User: How does a binder cover exposed hydrophobic side chains while satisfying the polar groups between them? That is the problem on this helix-and-loop surface of a DUF4248 domain-containing protein from Larkinella terrae.

Target: MVTTMKKQGPGFRKKVNLFEYDPNRIAFETAYKSFGRSHRQIARQEFCKIHGIQEHTFRAKLCGVQKTYEREAQWMQLFDPYTQAMA

Starting nanobody: QVQLQESGGGLVQAGESLRLSCAASGGTLSDYAMGWFRQAPGKEREFVASIFRSGFTRYAMDFVKGRFTISRDNSKNTLYLQMNSLKPEDTAVYYCAADGSSRYGSSGGFEIYWGQGTQVTVSS

In silico complex, binder last:
């Protein structure tokens, strides 16, 4: 019975939100969401570029599916999306 | 490399004020986004305030807004944190930080330059 072999309910949900209350995740999300919409996009794009990650990984960090490290939160807290560097 | 040195910490009583300074050398402060963080014993370092290269400021919303003011004096290459109405829970080592990714692009690093910290102790 293929449908009766599914066994990943409660364990799956716990894994999805392992880092929800992590102080680094909260700090990261708070800093990110303090930006206006267009500046938030700049912050996201620069973060992903610097860390070599995809946007789905960024979203996983925001919701706590994936760990956000202290330096990542600190970077977002310092990042200035309003003043662009000249290349 | 920019080098940062904090000063101005000390022991004060609740309700008093302190001004922290962060002198920069080896770089021009106005080229960086700058910030103050603090670390209480047994806790992780936490954000206090930042000032963007444009001069816009950002504060940790829940406990420091209205009591703390971040500012910068470019002629002295120095960052400040004015702390008013200090409370015992403000007791921590305060760190100055500079965003090392001041050039946003592929060559920008994930580096934050830190000072050594200055101790602030607020007794009740």
């Amino acid at each position: 019975m293929v449908t009766t072999m599914k066994k990943q309910g409660p364990g799956f949900r716990k894994k999805v939100n392992l880092f929800e209350y992590d102080p680094n995740r909260i700090a990261f999300e708070t800093a990110y969401k303090s930006f206006g919409r267009s500046h938030r996009q700049i912050a996201r794009q620069e973060f992903c570029k610097i860390h070599g990650i995809q946007e789905h990984t960024f979203r996983a960090k925001l919701c706590g599916v994936q760990k956000t490290y202290e330096r990542e939160a600190q970077w977002m807290q310092l990042f200035d999306p309003y003043t662009q560097a000249m290349a | 490399q920019v080098q940062l040195q904090e000063s101005g910490g000390g022991l004060v009583q609740a309700g008093e004020s302190l001004r922290l300074s962060c002198a920069a050398s080896g770089g021009t402060l106005s080229d960086y986004a700058m910030g103050w963080f603090r670390q209480a014993p047994g806790k992780e370092r936490e954000f206090v305030a930042s000032i963007f290269r444009s001069g816009f400021t950002r504060y940790a919303m829940d406990f420091v807004k209205g009591r703390f003011t971040i500012s910068r004096d470019n002629s002295k290459n120095t960052l400040y944190l004015q702390m008013n109405s200090l409370k015992p829970e403000d007791t921590a080592v305060y760190y100055c930080a500079a965003d090392g990714s001041s050039r946003y692009g592929s060559s920008g690093g994930f580096e934050i330059y830190w000072g050594q910290g200055t101790q602030v102790t607020v007794s009740s």

Reply: It needs nonpolar surfaces that fit and well-placed hydrogen bonds, since burying a polar group without a partner is costly. All structures and binding changes here come from computation, with nothing measured. Numbering is sequential along each chain, without an antibody scheme.

User: In the binder's CDR3, E111 has no steady contact and I112 packs against target Q74 and L78. Does E111W with I112Y outperform the start?

Reply: No, it is predicted to underperform badly. The pose shifts, and W111 reaches target Q74, Q77 and L78, but Y112 makes no lasting contact and binder F37 loses Q74 and L78. The new contacts apparently cannot replace the original packing.

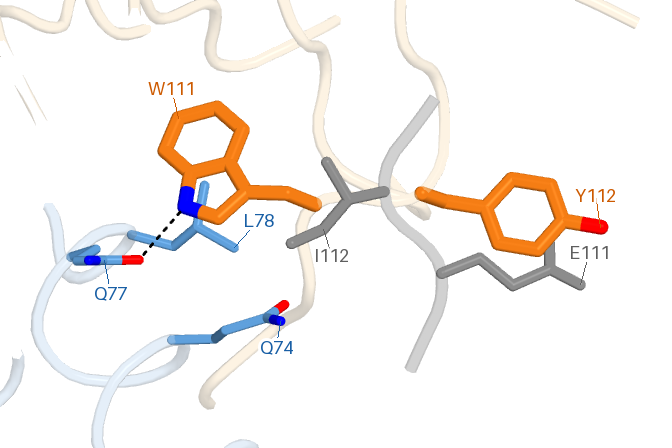
E111W and I112Y near target Q74, Q77 and L78, with the old binder overlaid on the new pose (old side chains gray, new orange, target blue). Each close-up shows one of several predicted models, with close polar atoms joined by dashes; the text goes by what most predictions agree on, which may be fewer bonds.

User: In CDR2, R53 touches target T83 and hydrogen-bonds to D80 through its backbone. R58 lies against target F35 and Q77, bonding to S34 and the M76 and Q77 backbone. What's the verdict on R53T with R58W?

Reply: Unfavourable, with far weaker predicted binding. No reliable pose emerges. Tryptophan probably cannot reproduce arginine's spread of hydrogen bonds, though either substitution could be responsible.

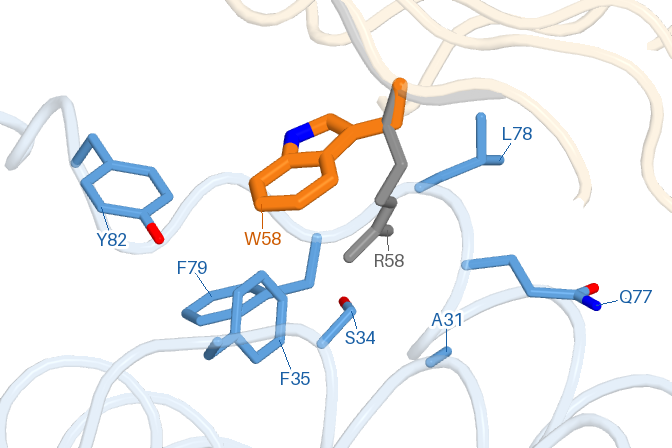
R58W overlaid on the earlier pose, near target S34, F35 and Q77.

User: Binder S101 hydrogen-bonds to target W75, while E111 has no regular partner. What does S101I with E111A do to affinity?

Reply: It reduces predicted affinity. I101 makes no steady contact, and A111 only grazes target R71. Losing the hydroxyl's bond without gaining packing may contribute.

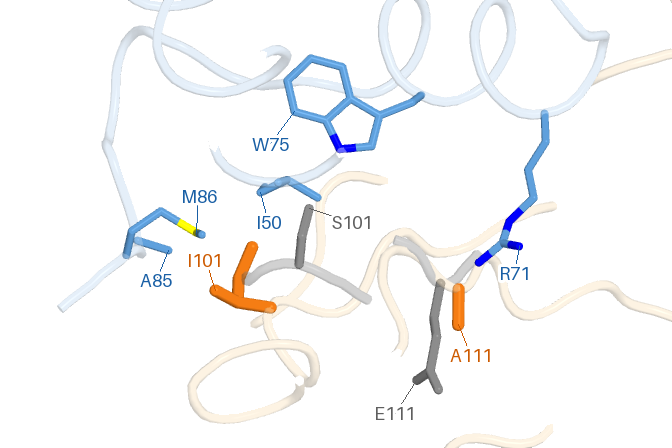
S101I and E111A near target R71 and W75.

User: G35 in CDR1 and A97 in CDR3 both brush target L78. Would you keep or drop G35N with A97D?

Reply: Drop it; predicted binding suffers greatly, and the complex cannot be placed with confidence. Larger polar groups probably crowd the space for that leucine.

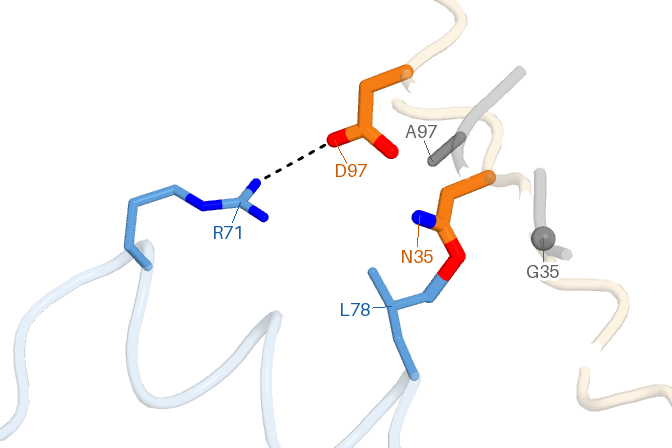
G35N and A97D near target L78.

User: F110 in CDR3 rests on target H51, R71 and W75, beside the unengaged E111. Is F110Y with E111Q tighter, looser or the same?

Reply: About the same in the model. Y110 lies against target I50, H51 and W75, while Q111 stays free. Keeping an aromatic ring may be sufficient.

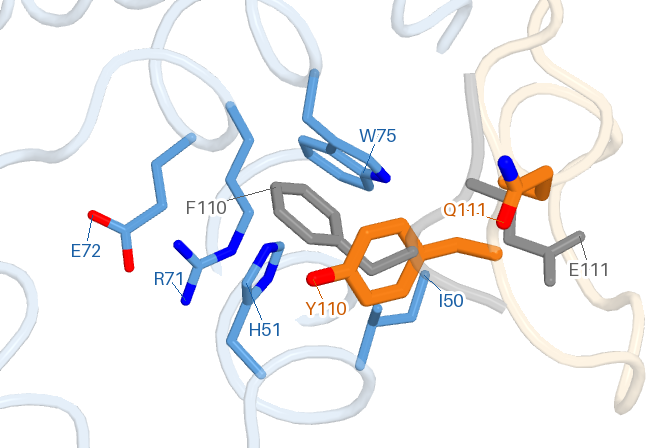
F110Y and E111Q near target I50, H51 and W75.

User: Binder R58 bonds to target S34, M76 and Q77, and F110 covers target H51, R71 and W75. Does R58H with F110V outperform the current lead, still the starting design?

Reply: No, it underperforms in the prediction. V110 packs on target I50, H51 and W75 and makes a backbone bond to R71, but H58 merely rests on S34. The lost arginine bonds are the likelier cause, though this pair cannot prove it.

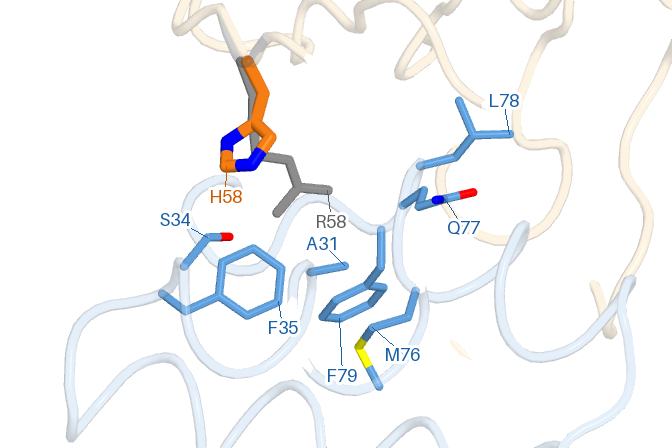
R58H near target S34, F35, M76 and Q77.

User: G108 in CDR3 has no stable contact. What's the verdict on G108S?

Reply: Neutral, with predicted binding unchanged, so it isn't carried forward. The serine finds no partner either. A salt bridge appears between binder R53 and target D80, without evident benefit.

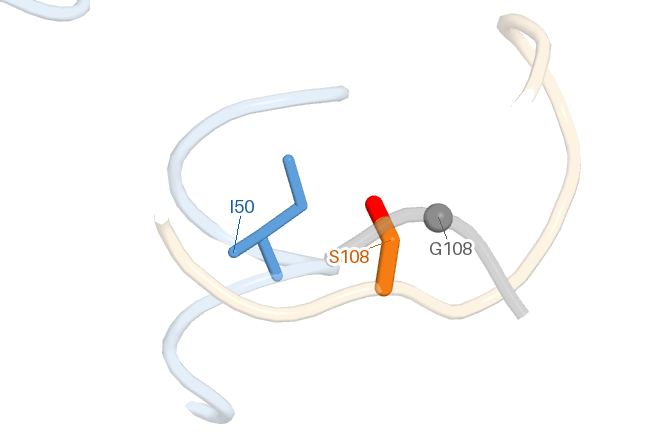
G108S near target I50.

User: F52 in CDR2 packs against target F35, F79, D80, P81 and Y82. What does F52G do to affinity?

Reply: It raises predicted affinity, and this mutant becomes the current lead. G52 hardly reaches target D80, and binder R58 loses its bond to target M76. However, binder A33 and S50 now pack on target L78, and binder S54 gains a backbone bond to D80. The ring may have been holding its neighbours away from the surface.

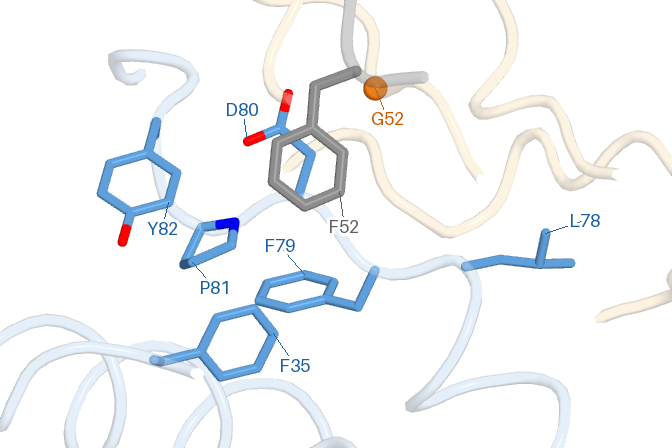
F52G near target F35, F79, D80, P81 and Y82.

User: Binder F110 now touches target I50, H51, R71 and W75. Would you keep or drop F110Y alone?

Reply: Either way; predicted binding doesn't shift, so phenylalanine stays. Y110 retains only target I50, and the contacts don't explain why that costs so little.

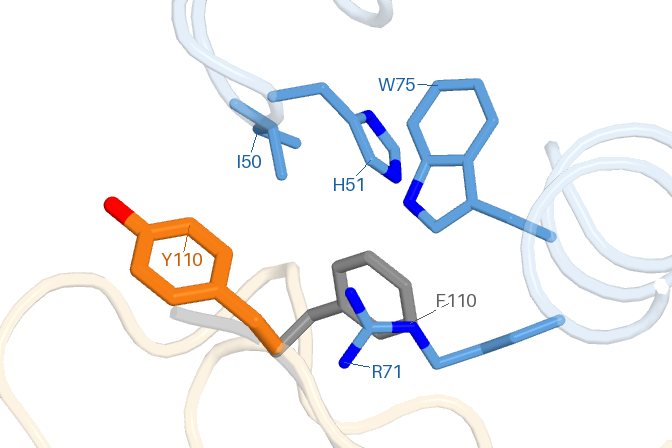
F110Y near target I50, H51, R71 and W75.

User: S54 in CDR2 bonds to target D80 through both backbone and side chain, and touches Y82 and T83. Is S54I tighter, looser or the same?

Reply: Looser, by prediction. I54 keeps only target Y82, and binder A33 and F56 lose target L78 and F35 respectively. A small hydroxyl likely suits the aspartate better than a branched hydrocarbon does.

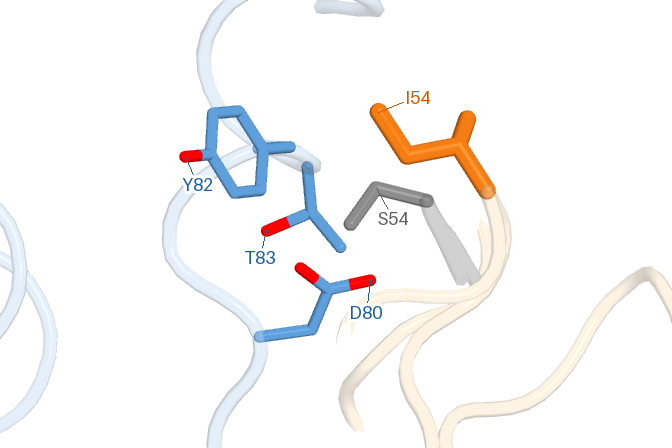
S54I near target D80, Y82 and T83.

User: Binder G35 just skims target L78. Does G35S outperform the current lead?

Reply: No, it is expected to underperform. S35 does pack on target L78, but binder F37 loses target Q77 and binder F110 loses target R71. Even a small side chain here may displace the target, which would also fit the earlier mutant containing G35N.

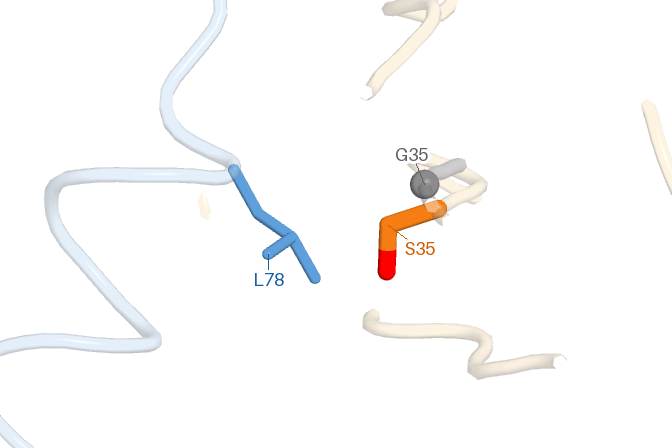
G35S near target L78.

User: M34 in CDR1 also has only glancing contact with target L78. What's the verdict on M34D?

Reply: Neutral for predicted binding, and methionine stays. D34 is just as marginal. This position usually points into a nanobody's core, so a charge could harm folding regardless.

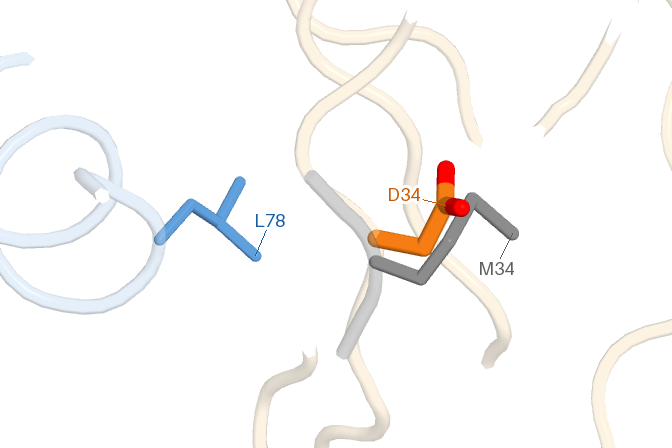
M34D near target L78.

User: A33 in CDR1 and D99 in CDR3 both pack against target L78. What does A33S with D99L do to affinity?

Reply: Predicted affinity rises, making this the current lead. S33 bonds to the backbone of target L78, L99 packs against target W75, L78 and F79, and binder A97 also settles on L78. Leucine plausibly suits that greasy patch better than a carboxylate, but the substitutions cannot be credited separately. Binder R58 and S101 lose their bonds to target F79 and W75 respectively, so the S101 bond seems dispensable here.

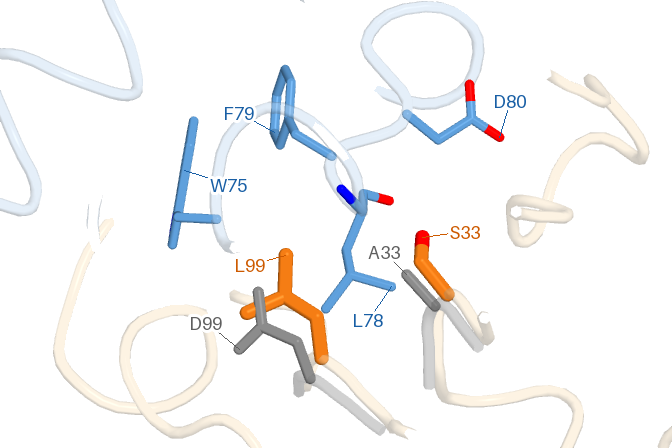
D99L and A33S near target W75, L78 and F79.

User: In CDR3, S102 grazes target E46 and G105 has no persistent contact. Would you keep or drop S102T with G105M?

Reply: Either way; modelled binding holds level, and the current lead stands. Neither new residue engages the target, suggesting that both lie outside the useful interface.

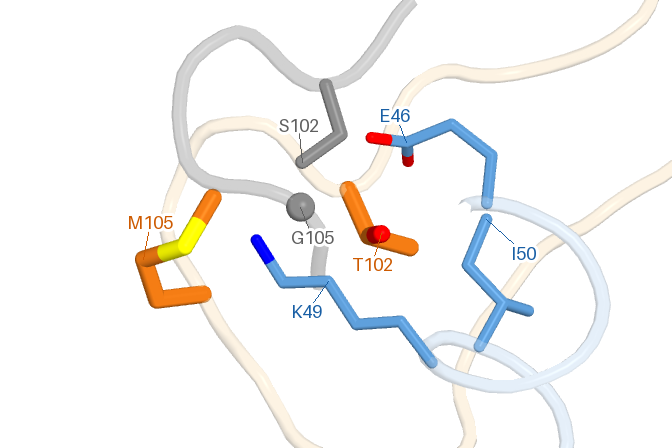
S102T and G105M near target E46, K49 and I50.

User: Binder R103 has no steady partner, while I112 sits against target Q74 and L78. Is R103M with I112S tighter, looser or the same?

Reply: Looser in the model. Neither new residue holds a contact, and binder A97 loses target L78. The missing isoleucine packing is the likelier cause, echoing the mutant containing I112Y, though neither isolates it.

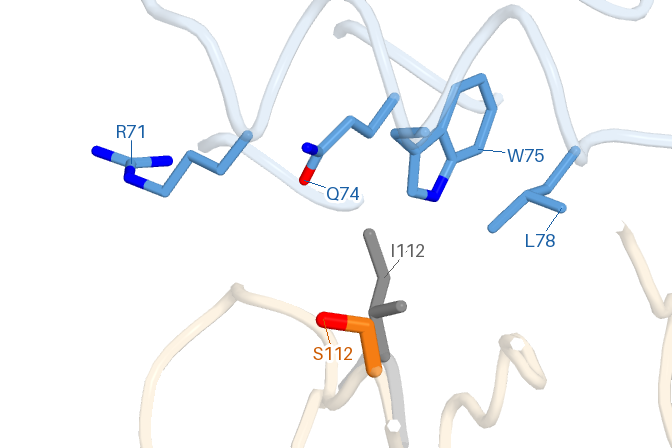
I112S near target Q74 and L78.

User: G55 in CDR2 brushes target D80, and binder R103 remains unengaged. Does G55F with R103Y outperform the current lead?

Reply: No, they are predicted to perform alike, so neither substitution is kept. F55 still only grazes target D80, while Y103 reaches target Q84. Such peripheral contact probably adds little.

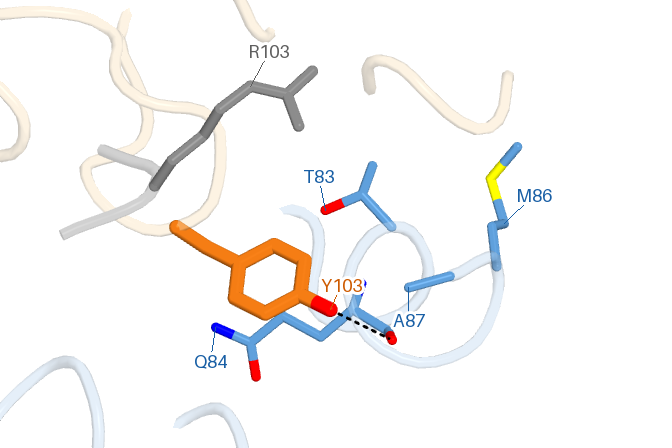
R103Y near target T83, Q84 and M86.

User: Which design comes out best, and what does this target want?

Reply: The best carries A33S, F52G and D99L. It has a confidently modelled interface and is predicted to bind far better than the start.

Final nanobody: QVQLQESGGGLVQAGESLRLSCAASGGTLSDYSMGWFRQAPGKEREFVASIGRSGFTRYAMDFVKGRFTISRDNSKNTLYLQMNSLKPEDTAVYYCAALGSSRYGSSGGFEIYWGQGTQVTVSS

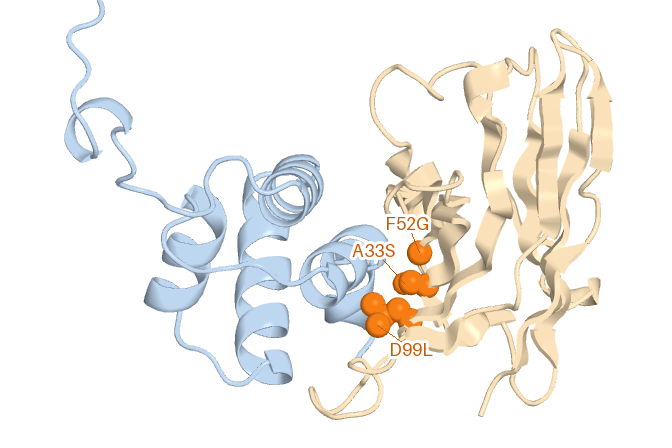
The final complex, with the target pale blue, the binder pale orange and substituted side chains as orange spheres.

The predictions favour enclosing target L78 with nonpolar side chains at binder F37, A97, L99 and I112, with L99 also covering target W75 and F79. They favour leaving room through glycine at binder positions 35 and 52. Around that centre, binder S33 and S50 bond to the target backbone, S54 pairs with target D80, and R58 reaches target S34 and Q77. Binder position 110 accepts either phenylalanine or tyrosine.

The predictions argue against enlarging binder position 35, restoring the ring at 52 or putting a bulky hydrophobe at 54. Less certainly, since the substitutions come in pairs, they also discourage replacing binder R58 or I112, or placing a charge beside target L78 at binder position 97 or 99.